Engineer: The target is a BrnT family toxin from Sphingomonas, possibly just one domain of it, and the binder is a 118-residue nanobody.

Target sequence: MEIEFDPAKRLLTLTDRRLDFLDAPRLFESRSLTVVDDRIDYGEERFVSYGFIDAIAIALVWTDREGVMRIISMRKMHIEEIQYVGLD

Starting design: QVQLVESGGGLVQAGGSLRLSCAASGSTFSILDIGWYRQAPGKQRDFLAVITSEGSTNYADSVKGRFTISRDNAKNTAYLQMNSLKVEDTAVYYCAAWYEGNPILIYWGQGTQVTVSS

This is the structural model for those sequences.
Amino acid sequence: MEIEFDPAKRLLTLTDRRLDFLDAPRLFESRSLTVVDDRIDYGEERFVSYGFIDAIAIALVWTDREGVMRIISMRKMHIEEIQYVGLD
Amino acid sequence: QVQLVESGGGLVQAGGSLRLSCAASGSTFSILDIGWYRQAPGKQRDFLAVITSEGSTNYADSVKGRFTISRDNAKNTAYLQMNSLKVEDTAVYYCAAWYEGNPILIYWGQGTQVTVSS
Repeated sequence: MEIEFDPAKRLLTLTDRRLDFLDAPRLFESRSLTVVDDRIDYGEERFVSYGFIDAIAIALVWTDREGVMRIISMRKMHIEEIQYVGLD
Repeated sequence: QVQLVESGGGLVQAGGSLRLSCAASGSTFSILDIGWYRQAPGKQRDFLAVITSEGSTNYADSVKGRFTISRDNAKNTAYLQMNSLKVEDTAVYYCAAWYEGNPILIYWGQGTQVTVSS
């Protein structure tokens, strides 16, 4: 899986959340769900993937750049979200 | 649980301005994306603007240049500045919030009426 990202955003996410964009492909190694929502117009098409990395529930926001996954945001899911999607 | 309360609606003459507020509670505001929507009678709820948790914005073409979304994380509040109002802007305006980038669970306010008279 080929990925790209803003290096500054990667550093901030690693520093502030202790999550590394380089680990994003691992989210797809187990049960995961990917959705698109057209109720929000961010000015680009965005995908959200839900899954687990090291037993931590993760929400990954990304966009497709000609077959390359561009990582926009990576964070731990809130309990309300985990319950809503039924991943637990 | 996120709770949202809109305010600032009312009656305004065409060409006038209004500023809507969306006060949020029940979760950390700084990790929310905020959107503004409107619904006229008999129509679908329309997207107007979004501001991300990081401050990036986007607007529907119909309001671009006239409306400005902003946020004040210290006050847990988002704003919609509406200028050059037209009669067709008459609608109930809703704010919405979701965890950054992830609209699988959207929280909605109850709405505030904006009426633009000619």

How does the nanobody sit?

Analyst: The structures and binding changes alike come from a model's assessment of each variant, not from measurement. Numbering is sequential along each chain, with no antibody scheme. The binder's framework and CDR2, with D33 and W98, gather around the target's R39 to Y42 loop. CDR3 stretches across the target's strand residues V48, Y50 and S73 to the helix carrying E80, E81 and Y84.

Engineer: What does the first trial, G101I/L105I/Y107L in CDR3, do?

Analyst: It is predicted to bind far worse. Originally G101 grazes target V48 and V61, L105 rests on target E80 and Y84, and Y107 is marginal. The variant has no reliable pose, so the cause is unclear.

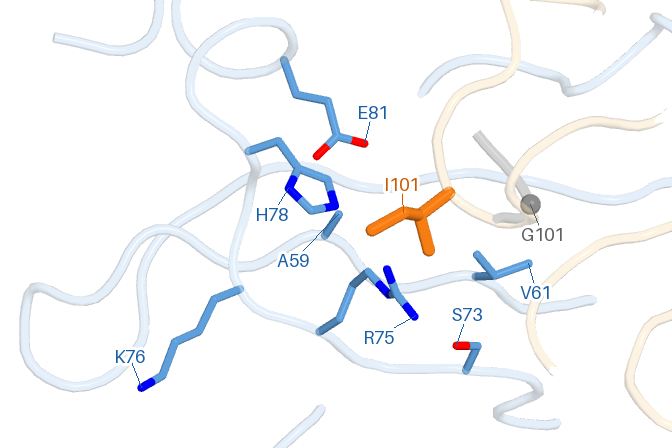
G101I near target V61, S73 and R75, with the old side chain gray, the new one orange and target residues blue. Throughout, dashed lines are the polar contacts of just the one model drawn; the text follows the consensus of the predictions, so the two can differ.

Engineer: And G101D/L105F/I106D?

Analyst: Again, much weaker binding is predicted. Two acids enter CDR3, one replacing the isoleucine against target R39, and a ring replaces the leucine on the target helix. Without a dependable structure, no one substitution can be blamed.

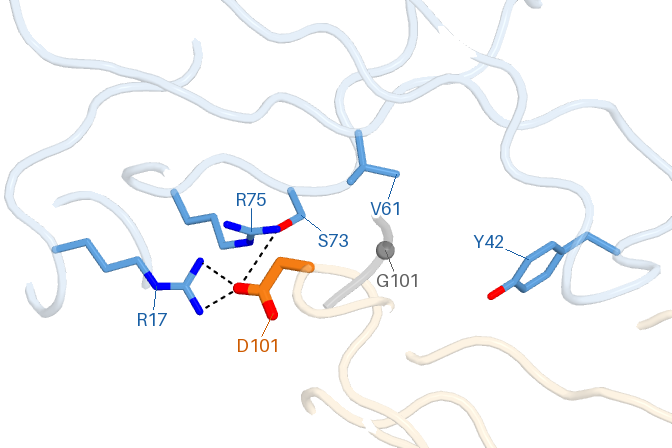
G101D with target R17, V61 and S73.

Engineer: What about I31L/G101V?

Analyst: That is predicted to bind far worse, with no settled pose. I31 in CDR1 only brushes target H78, and its change is conservative, so a branched hydrophobe at 101 is the likelier problem.

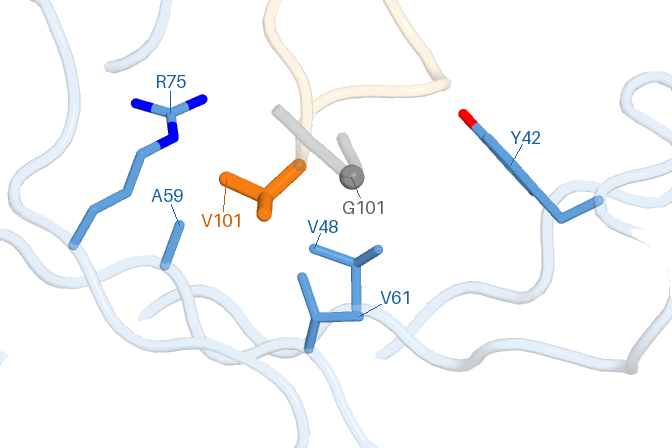
G101V among target Y42, V48 and V61.

Engineer: E54D/E100D shortens two acids. What happens?

Analyst: It is predicted to bind worse. In CDR2, position 54 loses its salt bridge to target K9. In CDR3, position 100 gives up target R17 and S73, pairing with R75 instead. Aspartate keeps the charge but probably lacks the reach.

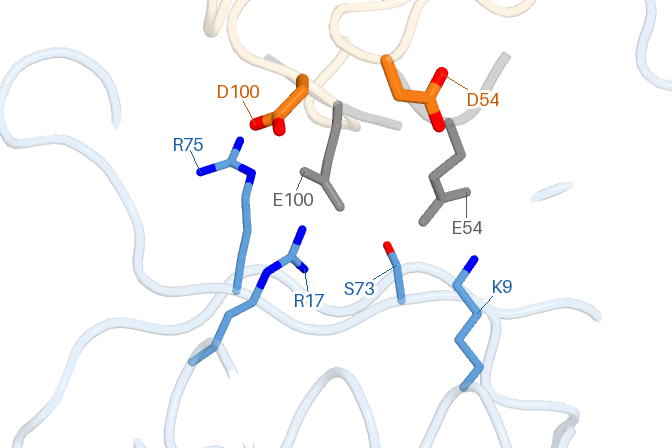
E100D and E54D with target K9, R17, S73 and R75.

Engineer: How does I31T/N58K/W98L fare?

Analyst: The prediction is weaker binding, and the placement is uncertain. N58 in CDR2 hydrogen-bonds to target D41, while W98 in CDR3 lies on target I40 and Y42. Changing both may loosen the hold on that loop.

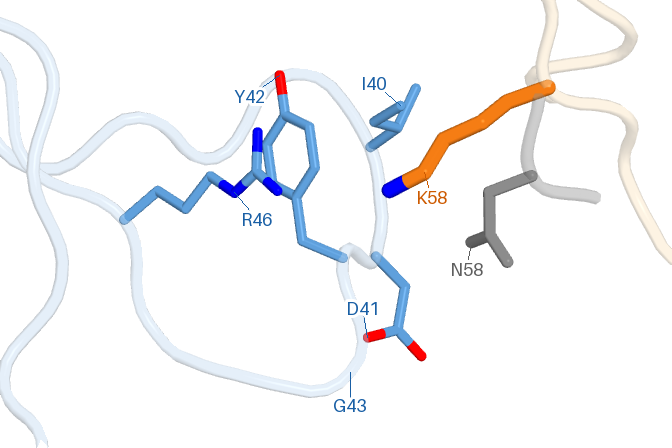
N58K beside target D41, Y42 and R46.

Engineer: And E54D/N102T/Y107R?

Analyst: This one is predicted to bind worse. Unlike N102, threonine makes no hydrogen bonds to target Y50 and E81, though its backbone bonds to target R39. The bridge to target K9 goes, and R107 finds no steady partner. The binder also shifts, pairing its D33 with target R39.

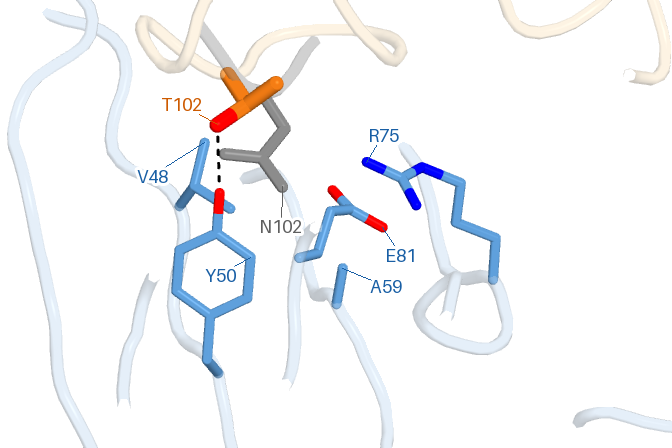
N102T near target V48, Y50 and E81.

Engineer: What comes of P103Y/Y107E?

Analyst: Binding is predicted to weaken. P103 nestles against target D37 and I40, and its backbone bonds to target R39. A large tyrosine might disturb both that fit and the bend of CDR3, but the pose is too uncertain to tell.

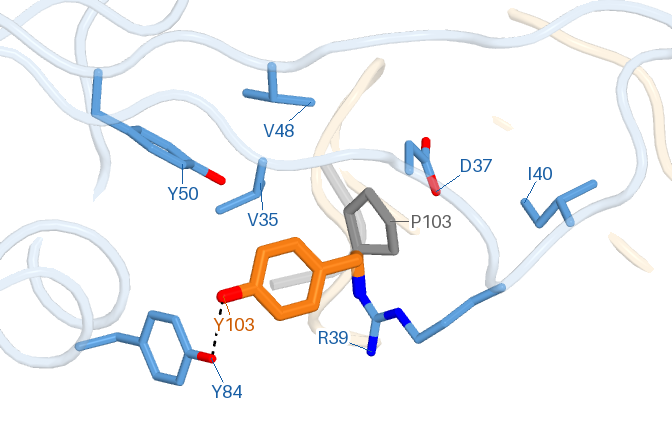
P103Y with target D37, R39 and I40.

Engineer: What about S56L/G101D?

Analyst: It is predicted to bind better and becomes the running best. Where glycine made only glancing contact, D101 hydrogen-bonds to target S73. Position 56 in CDR2 has no steady contact before or after, so the aspartate probably helps. The earlier loss with G101D may then reflect its companions.

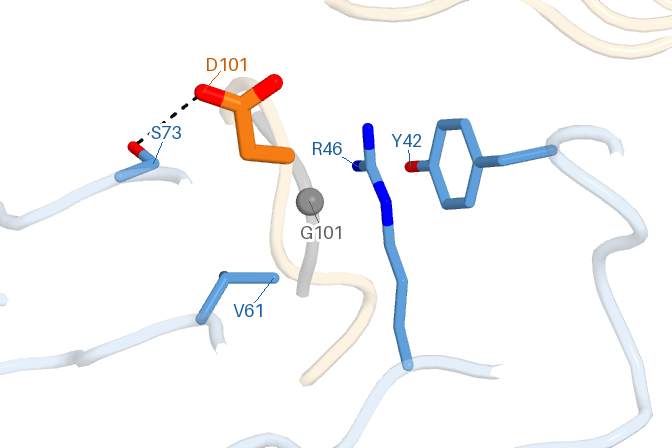
G101D beside target V61 and S73.

Engineer: Building on that, N102G/L105Y/I106E?

Analyst: It is predicted to bind more weakly. Glycine cannot keep the side-chain bond to target Y50, Y105 leaves target E80 and Y84, and E106 loses target R39. The binder moves, and new CDR2 contacts with target K9 apparently do not compensate.

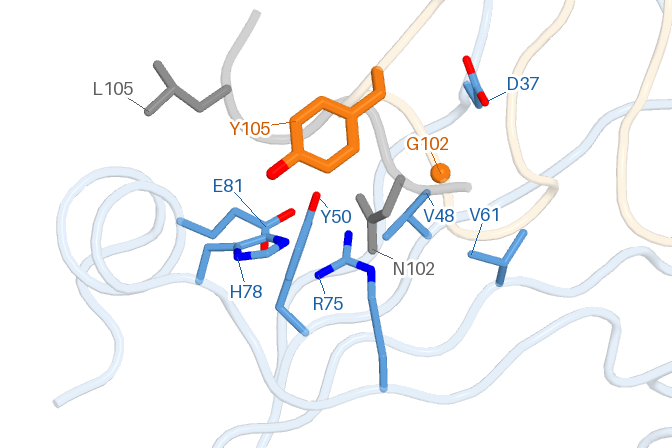
N102G and L105Y with target Y50, H78 and E81.

Engineer: And V50F/L105Y/Y107G?

Analyst: Far weaker binding is predicted, with no trustworthy pose. V50 in CDR2 sits against target I40 and Y42, and L105 against the target helix. Aromatic rings could crowd either site.

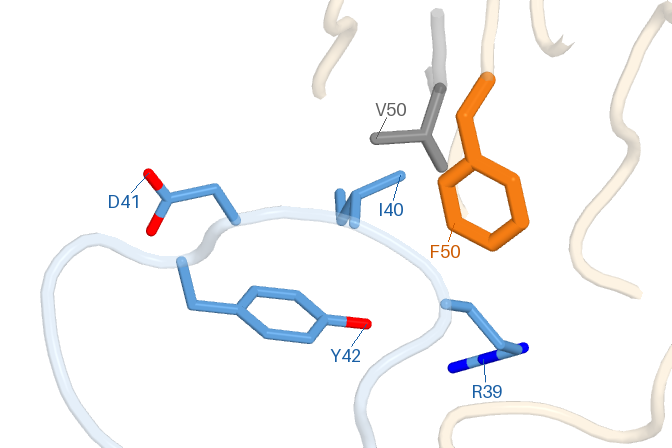
V50F next to target I40 and Y42.

Engineer: How about D33N/E54Q/I106T?

Analyst: The design is predicted to bind much worse. It neutralizes the acids that meet target Y42 and K9, and trims the side chain on target R39. No clear pose emerges to show which matters.

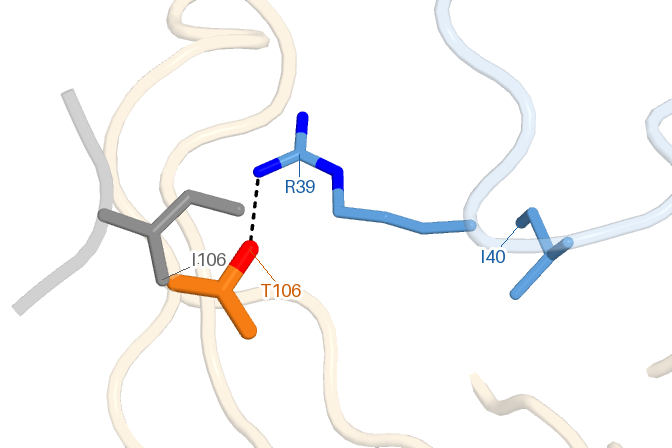
I106T near target R39 and I40.

Engineer: What does N58D/Y99R/D101F do?

Analyst: It is predicted to bind far worse, and cannot be placed reliably. Phenylalanine cannot supply D101's bond to target S73, and the Y99 ring no longer covers target H78 and E81. An acid at 58 might also repel target D41.

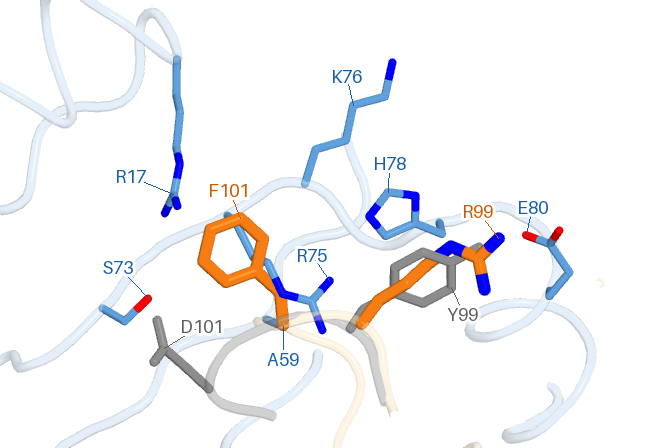
D101F and Y99R, laid onto the earlier design's pose, with target S73, H78 and E80.

Engineer: And N102S alone?

Analyst: It is predicted to bind far more tightly, and is carried forward. Asparagine here bonds only to target Y50, whereas serine bonds to both Y50 and E81. The binder shifts: its D33 leaves target Y42 for a salt bridge with R39, and framework contacts with that loop are lost. A small hydroxyl seems to suit this spot. Threonine came with a similar shift, but lacked those two bonds and had other substitutions alongside.

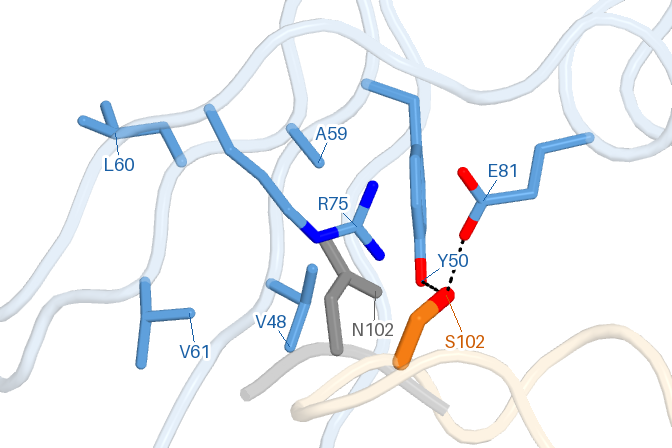
N102S among target V48, Y50 and E81.

Engineer: What about D33S, in CDR1?

Analyst: That single substitution is predicted to bind far worse. The salt bridge to target R39 disappears, serine finds no steady partner, and the binder moves again. Short and uncharged, serine presumably cannot hold the arginine.

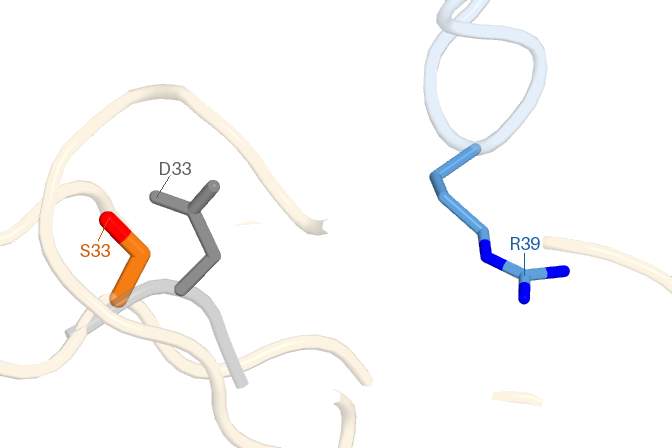
D33S with target R39.

Engineer: And T57W/D101G/Y107N?

Analyst: Much weaker binding is predicted. Neither W57 in CDR2 nor N107 makes steady contact, and position 101 loses its light touch on target S73. Nearby, P103 loses target R39, and I104 loses target V35 and a backbone bond to Y84. Glycine may leave CDR3 too flexible.

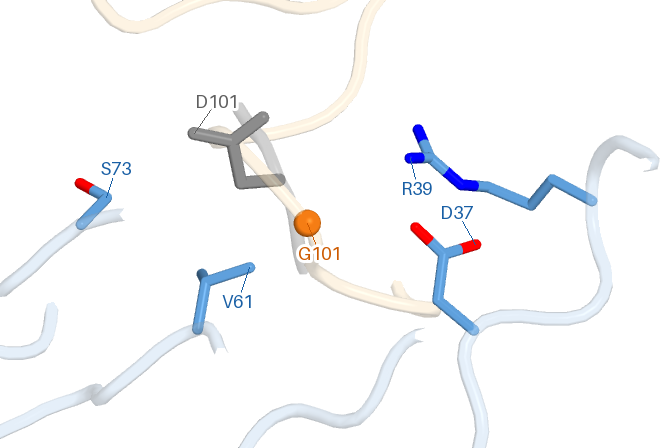
D101G near target R39, V61 and S73.

Engineer: What about T57W/W98G/Y107N?

Analyst: This is predicted to bind better, and becomes the running best. Position 98 gives up target R39, W57 only skims target I40, and N107 has no steady partner. I106 now lies on target E80 and E81, though I104 loses the same contacts as before. The contacts do not clearly explain the gain. Since the previous trial shares T57W/Y107N, the difference lies in keeping D101, removing W98, or both.

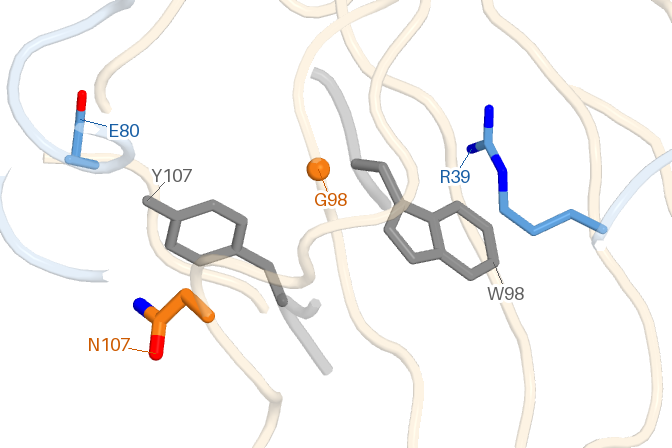
W98G and Y107N with target R39 and E80.

Engineer: How does Y99H/S102G fare from there?

Analyst: It is predicted to bind far worse, with no dependable pose. Y99 lies on target H78 and E81 and bonds to E80, while S102 bonds to target Y50 and E81. Removing both hydroxyls probably weakens the hold on the helix.

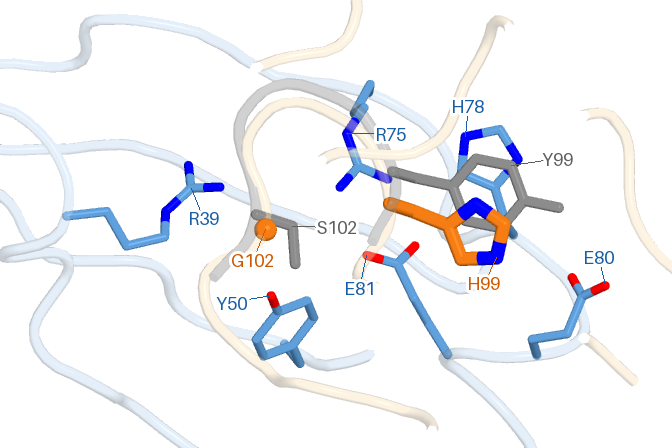
Y99H and S102G with target Y50, H78, E80 and E81.

Engineer: And Y99D/I104R/I106T?

Analyst: The prediction is much weaker binding, with the placement unresolved. D99 would put an acid by target E80 and E81, R104 would put a charge where isoleucine meets target Y50 and Y84, and T106 offers the helix less surface. Any could contribute.

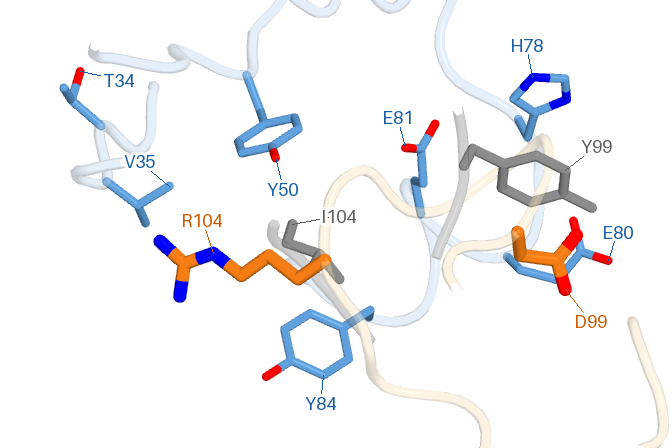
I104R and Y99D, laid onto the earlier design's pose, with target Y50, E80, E81 and Y84.

Engineer: What about W57F/P103R/I104T?

Analyst: It is predicted to bind far worse, and no convincing pose forms. Position 57 is peripheral, but P103 fits among target V35, D37, R39 and V48, and I104 meets the two target tyrosines. A long arginine and a polar threonine probably suit that largely nonpolar patch poorly.

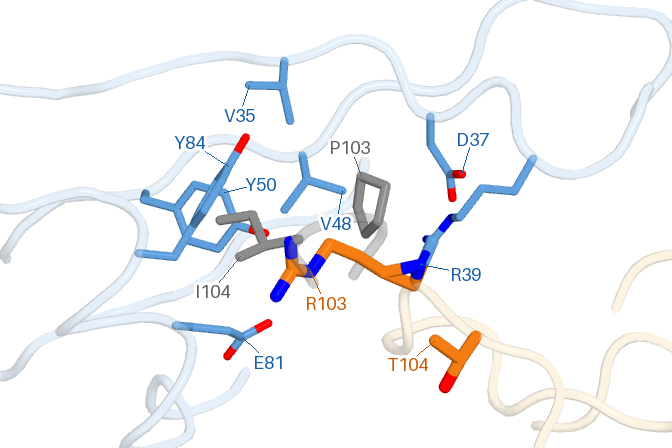
P103R and I104T with target V35, V48, Y50 and Y84.

Engineer: Which design is best overall?

Analyst: The one carrying S56L/T57W/W98G/G101D/N102S/Y107N. It is predicted to bind far better than the start, with a confidently modelled interface.

Final design: QVQLVESGGGLVQAGGSLRLSCAASGSTFSILDIGWYRQAPGKQRDFLAVITSEGLWNYADSVKGRFTISRDNAKNTAYLQMNSLKVEDTAVYYCAAGYEDSPILINWGQGTQVTVSS

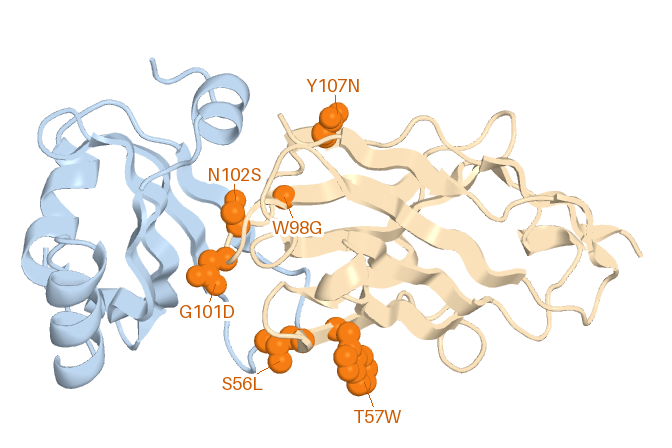
The whole final complex, target pale blue and binder pale orange, with side chains that differ from the start as orange spheres.

Engineer: So what does this target want from a binder?

Analyst: The predictions favor a small hydroxyl at binder position 102, bonding to target Y50 and E81, and an acid at 33 to pair with target R39. Single substitutions support both. Less directly, they favor aspartate at 101 for target S73, tyrosine at 99 for target H78, E80 and E81, and compact nonpolar residues at 103, 104 and 106 against the target's strands and helix. In CDR2, V50, T52, L56 and N58 line target R39 and I40, while the tryptophan at 98 appears dispensable in this pose.

They disfavor losing the charge at 33, glycine at 102, large hydrophobes at 101, bulky side chains at 103, and charged or polar replacements at 104. Apart from the first, those cautions come from combined substitutions, so they are less certain.